Side-chain swaps in a minibinder against Puccinia cutinase

A tyrosine on a surface loop marks this site on cutinase from Puccinia, offering a binder both an aromatic ring and backbone atoms for hydrogen bonding. Around it lie further loops, a strand and a stretch of helix, with several methionines among them. The starting binder has 71 residues and faces the site mainly with beta strands.

Target sequence: MAYTSMAKDIISVVPGGVLHDIVYSSSAEYMRTPKEGAQSGLKYLKEQVKNCPKMVFVLMGYSKGAMVVTQILASKELPAGKVVAVVLFGNPYYQAGLPQNKCSAKTGKGIATNNAMMVAAPQVYVPLIWDCCNTGDMICFGGTNMGPHLQYGSKKDDAKTFIISKLKPALAKGKSGGRKDTSK

Starting binder: MEFLMSFIHKNKKGKDIEYRLVLYPNFGYFVSYYKPDGKLKMVPFDAEEQEDGSKILTPIQDFENMEIKIQ

The predicted pose of the binder on its target:
């Protein structure tokens, strides 16, 4: 997933943003490492808000990175009103039938939707979330083919449109440079 | 996709089922099998590396009391 291309396009329309990558283990482990990524991302967000109280954030996550982003949203430590848009692709927490859901999947559920693992974004963030799952995706849909999970590049223009639609009004209410967090 | 092993395991109904352990690099371990109706299923497994470099694989959701150790 080419977040750099998306960030550059968004910055050309809404100047003043920077891209920050959250680093976490890309291992085949799902129970512990997303939590470590979320803790790292929260630390960064809290420092940026402390240094620049008017800063707003766009969060982007693909696959396991979508778990990191969702866990950030669910944290009680996340400063209110700072995240203004969220874009998720191939989300292991995806559940069909939710209002934030986008793209082709109308049924199915992600691999991490069991009671022990499931994390849901607080309801306040639902209008800010673009949660995209392709039908047949092995991670977010419960499919048996990895192919659909590798084909989210075609969705980046729709995701950019969503981000801009949320970012512009949020910046008009206050003066700040936008920041974008990404996870892989 | 990397095929790692095939094995027989008795399911909760007492039937011997053939399972296949596969790895999708960067996306994780899965156990695949065919249901009696012929449909393919993919069960995600979590991996925890041990001190000796081996891995213990457990299903992300409860599945057939299955635990797999690999080197």
């Amino acid at each position: 997933m080419a977040y750099t291309s998306m960030a550059k396009d968004i910055i050309s329309v809404v100047p003043g943003g920077v891209l920050h990558d959250i680093v976490y283990s890309s291992s085949a482990e799902y129970m512990r490492t997303p939590k470590e990524g979320a803790q790292s991302g929260l630390k960064y967000l809290k420092e940026q808000v402390k240094n620049c109280p008017k800063m707003v954030f766009v969060l982007m996550g693909y696959s396991k990175g979508a778990m990191v982003v969702t866990q950030i949203l669910a944290s009680k430590e996340l400063p209110a009103g700072k995240v203004v848009a969220v874009v998720l692709f191939g989300n292991p927490y995806y559940q069909a039938g939710l209002p934030q859901n986008k793209c082709s999947a109308k049924t199915g559920k992600g691999i991490a939707t069991n009671n022990a693992m499931m994390v849901a974004a607080p309801q306040v963030y639902v209008p800010l979330i673009w949660d995209c799952c392709n039908t047949g995706d092995m991670i977010c849909f419960g499919g048996t083919n990895m192919g659909p999970h590798l084909q989210y590049g075609s969705k980046k223009d729709d995701a950019k449109t969503f981000i801009i639609s949320k970012l512009k009004p949020a910046l008009a209410k206050g003066k700040s440079g936008g920041r974008k967090d990404t996870s892989k | 996709m990397e095929f790692l092993m095939s094995f027989i395991h008795k399911n909760k109904k007492g039937k011997d089922i053939e399972y296949r352990l596969v790895l999708y690099p960067n996306f994780g371990y899965f156990v695949s099998y065919y249901k009696p109706d012929g449909k393919l299923k993919m069960v995600p497994f979590d991996a925890e590396e041990q001190e000796d470099g081996s891995k213990i694989l457990t299903p992300i959701q409860d599945f057939e009391n299955m635990e797999i150790k690999i080197q």

Nothing here is measured: all structures and effects on binding come from a prediction model. A script chooses the swaps, which are always in the binder. Each variant is made from, and compared with, the parent sequence, meaning the best design up to that point.

Variant 1. Problem: With alanine 47 to threonine and isoleucine 60 to leucine, how does predicted binding compare with the parent's? Solution: It is roughly level, and the parent stays. On strand 4, Ala47 rests against target Ala28, whereas threonine only grazes target Ala28 and Glu29. In a loop, Leu60 keeps isoleucine's contacts with target Tyr30 and Met117 and its backbone hydrogen bond to Asn114. Binder Tyr29 and Gln61 lose their contacts. The swaps may be neutral or may offset each other.

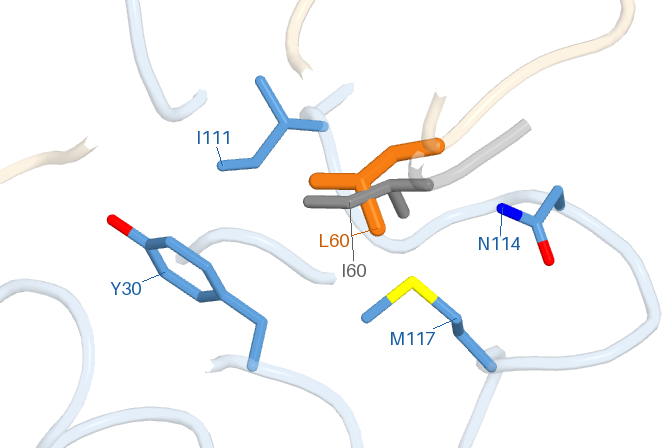
Isoleucine 60 to leucine near target Tyr30, Ile111, Asn114 and Met117, with the old side chain gray, the new one orange and the target's residues blue. Here and below, any dashes link polar atoms that lie close in one sampled model; the text counts only contacts that most of the models share.

Variant 2. Problem: After phenylalanine 30 to tryptophan and glutamine 61 to glutamate, is the binder expected to attach better? Solution: No, about as before, so neither swap is kept. On strand 3, the larger ring adds target Ile111 and Ile139 to phenylalanine's contact with Met138. In the loop, Glu61 lies against target Asn114 as glutamine does. There seems to be room for tryptophan, but the added contacts bring this pair no net gain.

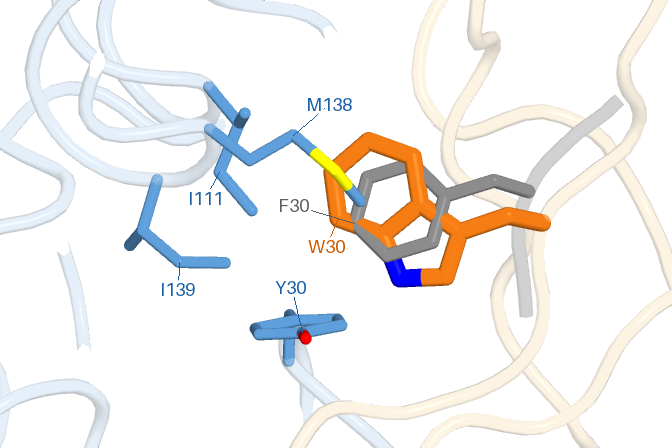
Phenylalanine 30 to tryptophan beside target Tyr30, Ile111, Met138 and Ile139.

Variant 3. Problem: Do phenylalanine 27 to proline and leucine 40 to isoleucine make a stronger predicted binder? Solution: No, a weaker one, which the model cannot place reliably. The parent stays. Its Phe27, on strand 3, nestles among target Tyr62, Met146, His149 and Leu150 and makes a backbone hydrogen bond to Tyr30. Leu40, on strand 4, meets target Thr144. Proline removes the aromatic ring and suits strands poorly, making it the likelier cause, though neither swap is tested alone.

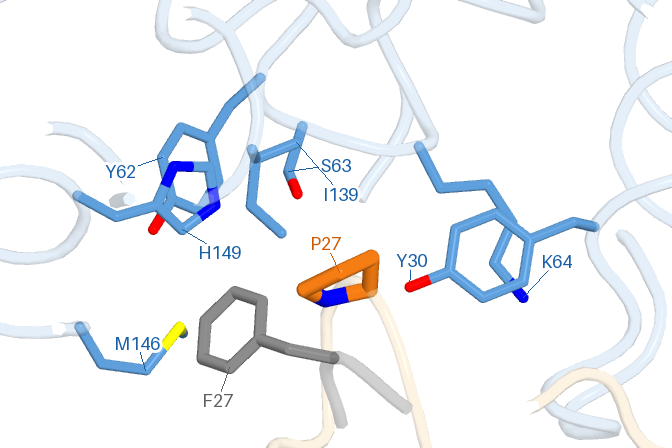
Phenylalanine 27 to proline among target Tyr30, Tyr62, Ser63, Met146 and His149.

Variant 4. Problem: Will leucine 23 to glutamate let the binder engage the target more strongly in the model? Solution: No, about as strongly, and the swap is dropped. Neither side chain at this strand 2 position has a lasting contact with the target, which probably explains why a new charge matters so little.

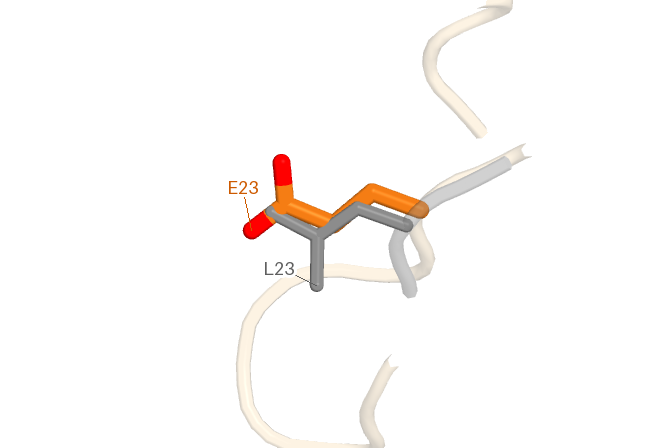
Leucine 23 to glutamate, with no target residue close enough to draw.

Variant 5. Problem: If tyrosine 29 to leucine goes in, is the computed complex more or less stable? Solution: Less stable, so tyrosine stays. Binder Tyr29, on strand 3, leans on target Ala28, while the leucine variant has no dependable placement. That modest contact hardly explains the loss; the ring may also support the binder's own sheet.

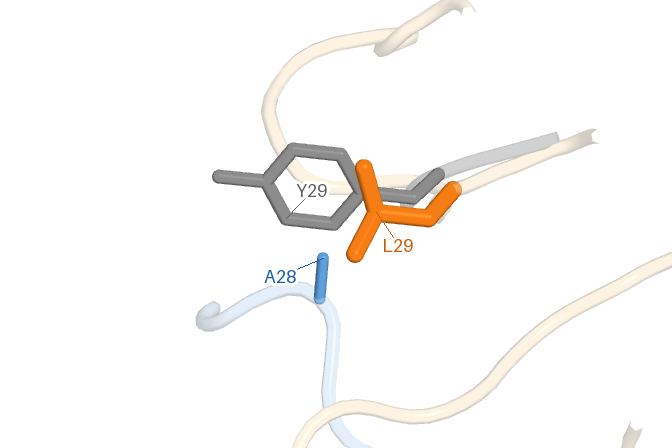
Tyrosine 29 to leucine next to target Ala28.

Variant 6. Problem: How does a variant with glycine 28 to alanine and alanine 47 to methionine stack up on predicted binding? Solution: It comes out ahead and becomes the parent sequence. Gly28, on strand 3, only brushes target Ala28 and Tyr30, whereas alanine's methyl group settles against Tyr30. Position 47 trades target Ala28 for Glu29. Binder Asn26 gains a hydrogen bond to target Ser26, binder Asp46 shifts its packing from target Glu29 to Met117, and binder Gln61 loses its contact. Filling a small gap and stiffening the strand may help, but the credit belongs to the pair.

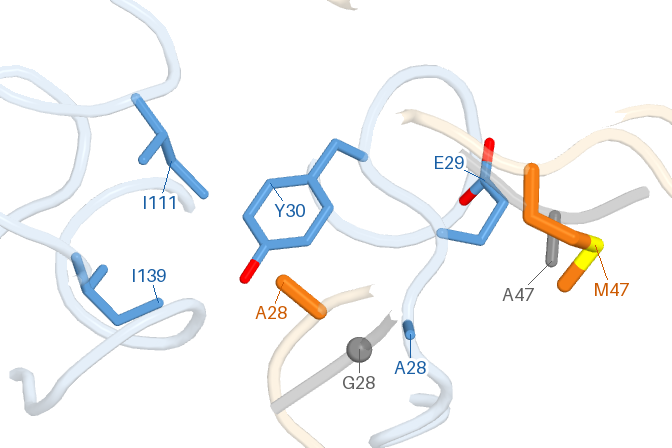
Glycine 28 to alanine and alanine 47 to methionine near target Ala28, Glu29 and Tyr30.

Variant 7. Problem: Following tyrosine 24 to methionine and methionine 47 to tyrosine, does the modelled binder attach better? Solution: No, far less well, and its position on the target is uncertain. Both swaps are discarded. In the parent, Tyr24 on strand 2 covers target Met138 and Met146, and Met47 lies along target Glu29. A rigid ring at 47 might crowd that loop, but this variant cannot separate the two effects.

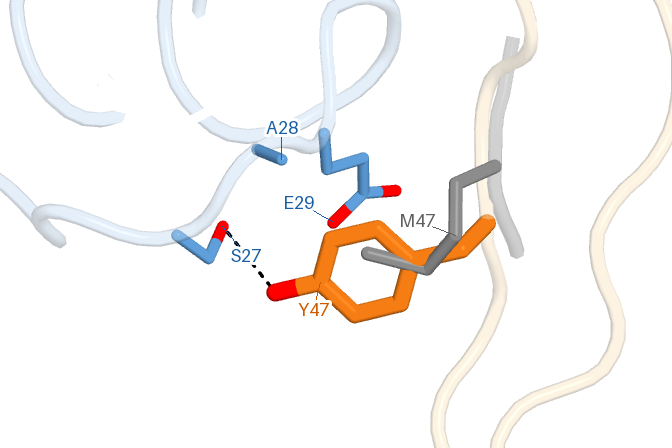
Methionine 47 to tyrosine beside target Ser27, Ala28 and Glu29.

Variant 8. Problem: Is the variant with phenylalanine 27 to methionine and proline 44 to aspartate predicted to be a stronger binder? Solution: No, it is much weaker, with no convincing docked arrangement, and the parent stays. Phe27 fills the space bounded by target Tyr62, Ser63, Met146, His149 and Leu150, and Pro44 on strand 4 touches target Ile111. Methionine lacks the ring's flat face, and aspartate brings charge to a nonpolar contact. Either could be costly.

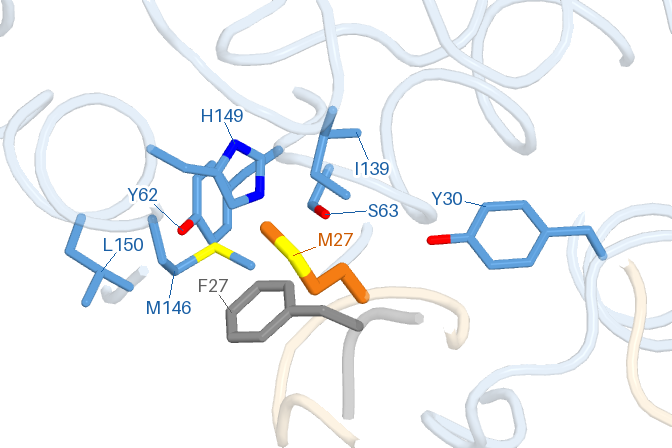
Phenylalanine 27 to methionine, laid onto the parent's pose, near target Tyr62, Ser63, Met146, His149 and Leu150.

Variant 9. Problem: Is isoleucine 60 to leucine, by itself, expected to let the binder engage more strongly? Solution: Yes, more strongly, and it is carried forward. Both side chains contact target Ile111 and Met117, and the backbone bond to Asn114 persists. Binder Leu40 picks up target Thr144, binder Gln61 bonds to the backbone of target Gly110, and binder Asp46 leaves target Met117. Leucine branches farther from the backbone and may seat the loop better. In variant 1, the accompanying threonine or the different parent may mask that benefit.

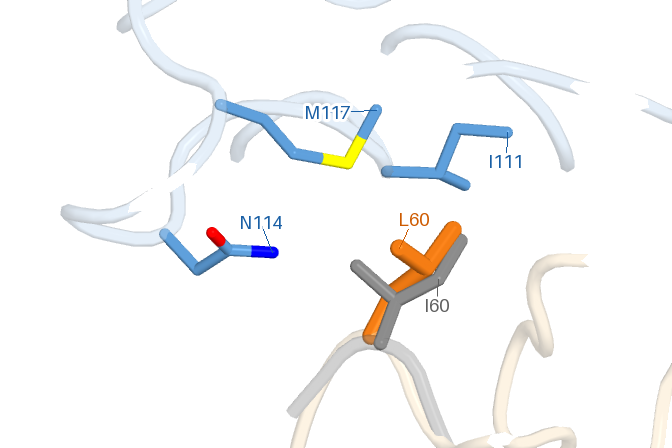
Isoleucine 60 to leucine beside target Ile111, Asn114 and Met117.

Variant 10. Problem: With tyrosine 24 to methionine and aspartate 46 to asparagine, is the predicted complex more or less stable? Solution: More stable, and this becomes the parent. Met24 keeps target Met138 and Met146 and also reaches Ile139 and His149. On strand 4, Asn46 keeps the hydrogen bond to target Tyr30's backbone, gives up packing against that residue, and removes a negative charge near target Glu29. Binder Met1 and Pro25 join the target's methionine patch, while binder Phe27 leaves target Met146 and binder Asn26 and Gln61 lose their hydrogen bonds. Better nonpolar fit and less repulsion may both contribute. Since Met24 works here, suspicion in variant 7 shifts toward Tyr47.

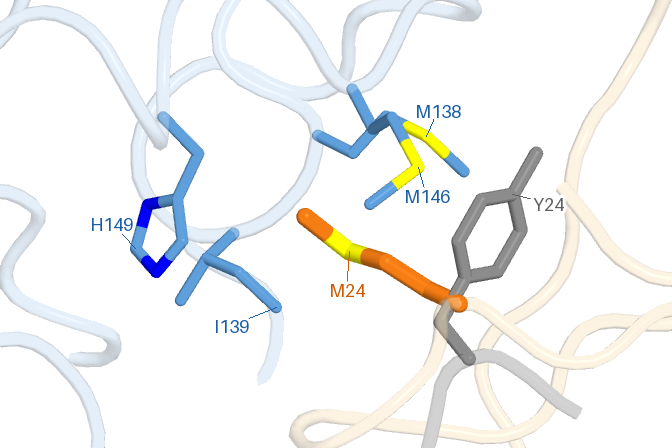
Tyrosine 24 to methionine among target Met138, Ile139, Met146 and His149.

Variant 11. Problem: Where does glutamine 61 to histidine leave predicted binding relative to the parent? Solution: Far behind, so glutamine stays. Histidine presses on target Asn114, which glutamine now only skims. Binder Leu60 gains target Ile111, and binder Met1 loses target Met146. These small shifts do not account for so large a drop.

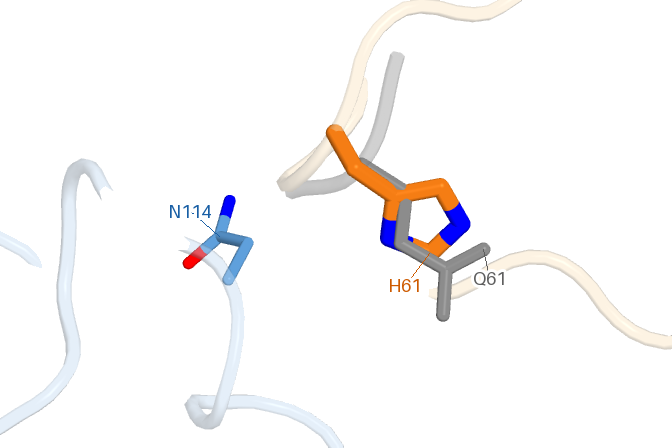
Glutamine 61 to histidine next to target Asn114.

Variant 12. Problem: After proline 44 to leucine and glutamate 48 to isoleucine, is attachment predicted to improve? Solution: No, it worsens greatly, the model finds no trustworthy placement, and the parent stays. Pro44 sits against target Ile111, and Glu48 on strand 4 lies near the like-charged target Glu29. Removing that repulsion sounds helpful, but Glu48 also forms a salt bridge with target Arg32 in the starting design, and proline may shape the strand. Either swap could be responsible.

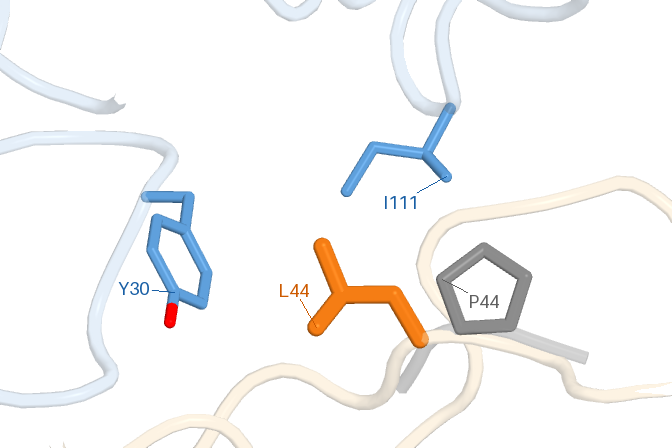
Proline 44 to leucine near target Tyr30 and Ile111.

Variant 13. Problem: Do methionine 5 to lysine and asparagine 65 to aspartate give a stronger binder in the model? Solution: No, it is predicted to bind about as well, and neither is kept. Position 5, on strand 1, and position 65, in a loop, have no persistent target contact before or after, which fits the outcome. Binder Met42 loses its contact with target Met138 at little apparent cost.

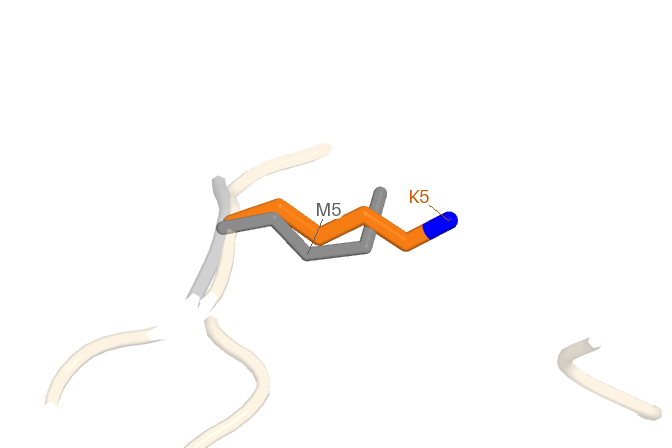
Methionine 5 to lysine, with no target residue near enough to show.

Variant 14. Problem: Will phenylalanine 30 to tyrosine and methionine 47 to arginine strengthen predicted engagement? Solution: No, it is far weaker, with no reliable bound structure, so the parent stays. Binder Phe30 contacts target Ile111 and Met138. Met47 now rests on target Ala28, and their backbones share a hydrogen bond. Given the tolerance for tryptophan in variant 2, size at 30 is an unlikely cause. A hydroxyl in nonpolar surroundings, or arginine disturbing the backbone pairing, is more plausible.

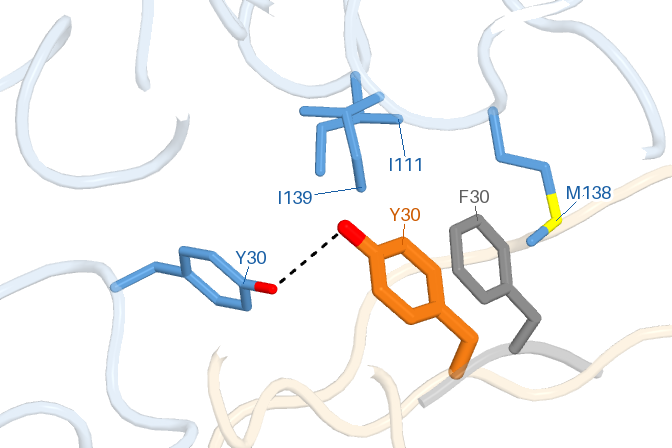
Phenylalanine 30 to tyrosine beside target Tyr30, Ile111, Met138 and Ile139.

Variant 15. Problem: If methionine 24 to tryptophan and alanine 28 to methionine go in, is the modelled complex more or less stable? Solution: Much less stable, and both are dropped. Trp24 trades target Ile139 for Leu150, while Met28 extends beyond target Tyr30 to Ile111 and Ile139. Binder Phe27 moves from target Tyr62 and Ser63 to Tyr30 and Ile139. Binder Pro25 loses target Met146, and binder Asn46 gains a hydrogen bond to target Glu29. The combined bulk seems to push Phe27 from its seat, outweighing the new contacts.

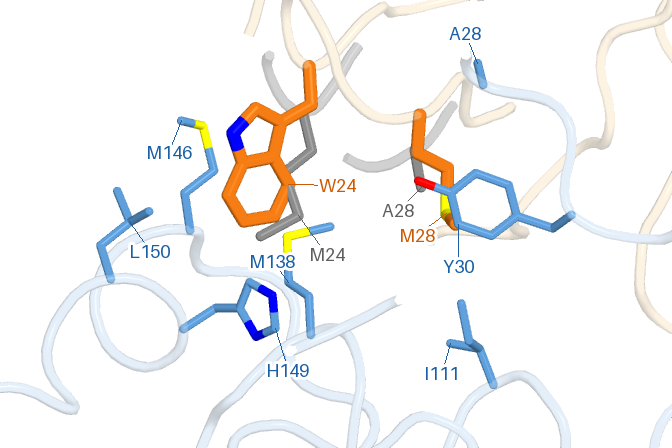
Methionine 24 to tryptophan and alanine 28 to methionine among target Tyr30, Ile111, Met138, Met146, His149 and Leu150.

Variant 16. Problem: How do methionine 24 to tyrosine and leucine 60 to isoleucine fare against the parent on computed binding? Solution: They fall far behind, and the parent stays. Tyr24 misses target Ile139 and His149. Ile60 keeps target Met117 and the Asn114 bond but loses Tyr30 and Met31. Binder Met1 and Pro25 leave the methionine patch, although Phe27 regains target Met146. Both reversions thin the packing, and their shares of the loss are unknown.

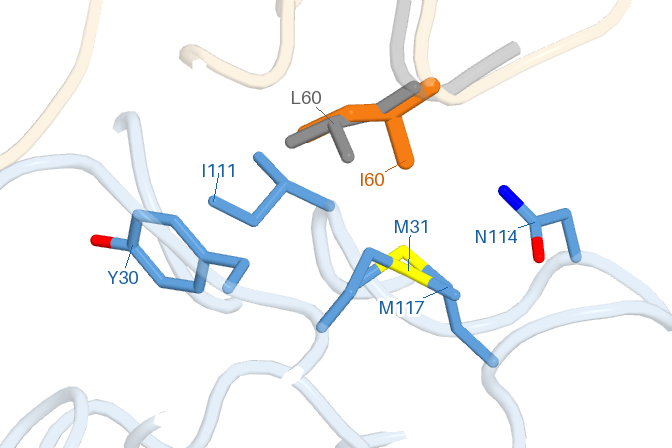
Leucine 60 to isoleucine near target Tyr30, Met31, Asn114 and Met117.

Variant 17. Problem: With methionine 24 to isoleucine, is the binder expected to attach better? Solution: No, far less well, so methionine stays. Isoleucine keeps target Met138 and Met146 but falls short of Ile139 and His149. Binder Met1 and Pro25 lose target Met146, and binder Met42 loses target Met138. This single swap suggests that being nonpolar is not enough here: a long, flexible, unbranched chain seems to fit best, consistent with the tyrosine and tryptophan variants.

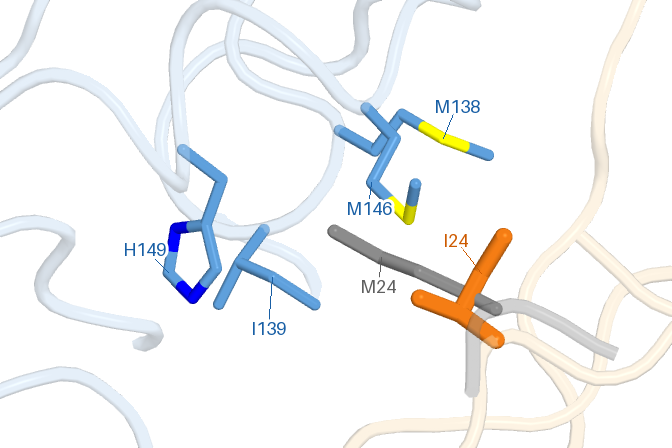
Methionine 24 to isoleucine among target Met138, Ile139, Met146 and His149.

Variant 18. Problem: Do alanine 28 to glycine and asparagine 46 to aspartate yield a stronger predicted binder? Solution: No, a much weaker one that cannot be docked with confidence, and the parent stays. Its Ala28 touches target Tyr30, and its Asn46 bonds to that tyrosine's backbone. The swaps remove the methyl group and restore a negative charge near target Glu29. The result suggests that at least one of these features matters, without showing which.

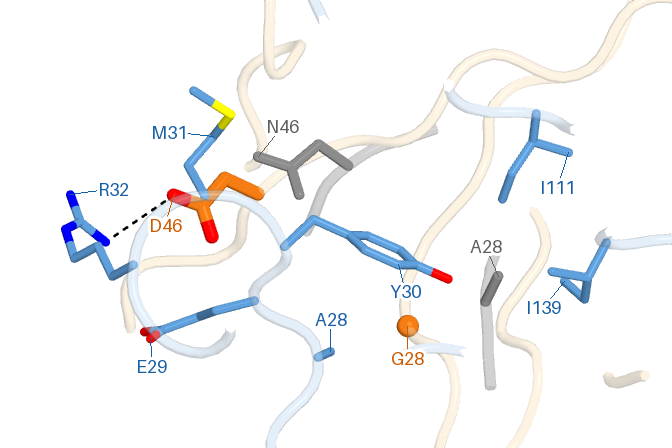
Asparagine 46 to aspartate and alanine 28 to glycine near target Glu29, Tyr30, Met31 and Arg32.

The best design overall is variant 10, predicted to bind far better than the start and with a confidently modelled interface. It carries tyrosine 24 to methionine, glycine 28 to alanine, aspartate 46 to asparagine, alanine 47 to methionine and isoleucine 60 to leucine.

Final binder: MEFLMSFIHKNKKGKDIEYRLVLMPNFAYFVSYYKPDGKLKMVPFNMEEQEDGSKILTPLQDFENMEIKIQ

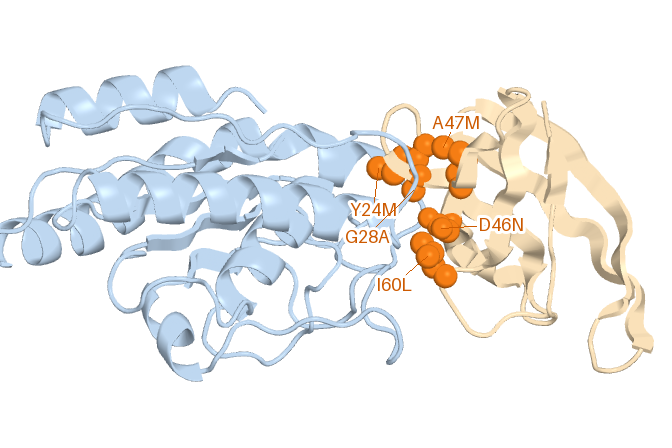
The whole final complex, with the target pale blue, the binder pale orange and the side chains that differ from the start as orange spheres.

For this target, the predictions favor closely fitted nonpolar side chains backed by hydrogen bonds involving the backbone. The clearest preferences, from single swaps, are methionine at binder position 24 for the patch around target Met138 and Met146, leucine at 60 against target Met117, tyrosine over leucine at 29, and glutamine over histidine at 61.

Paired swaps and contacts give less certain support to phenylalanine at binder position 27 beside target Tyr62, His149 and Leu150, a small alanine at 28 against target Tyr30, and a nonpolar ring at 30 and proline at 44 against target Ile111. They also favor neutral asparagine at 46, bonding to target Tyr30's backbone, and methionine at 47 along target Ala28.

The predictions argue against beta-branched side chains at binder positions 24 and 60 and, more tentatively, against losing the ring at 27, adding bulk at 24 and 28 together, placing negative charge at 46, or putting tyrosine or arginine at 47. The swaps tried away from the interface, at 5, 23 and 65, offer no predicted gain.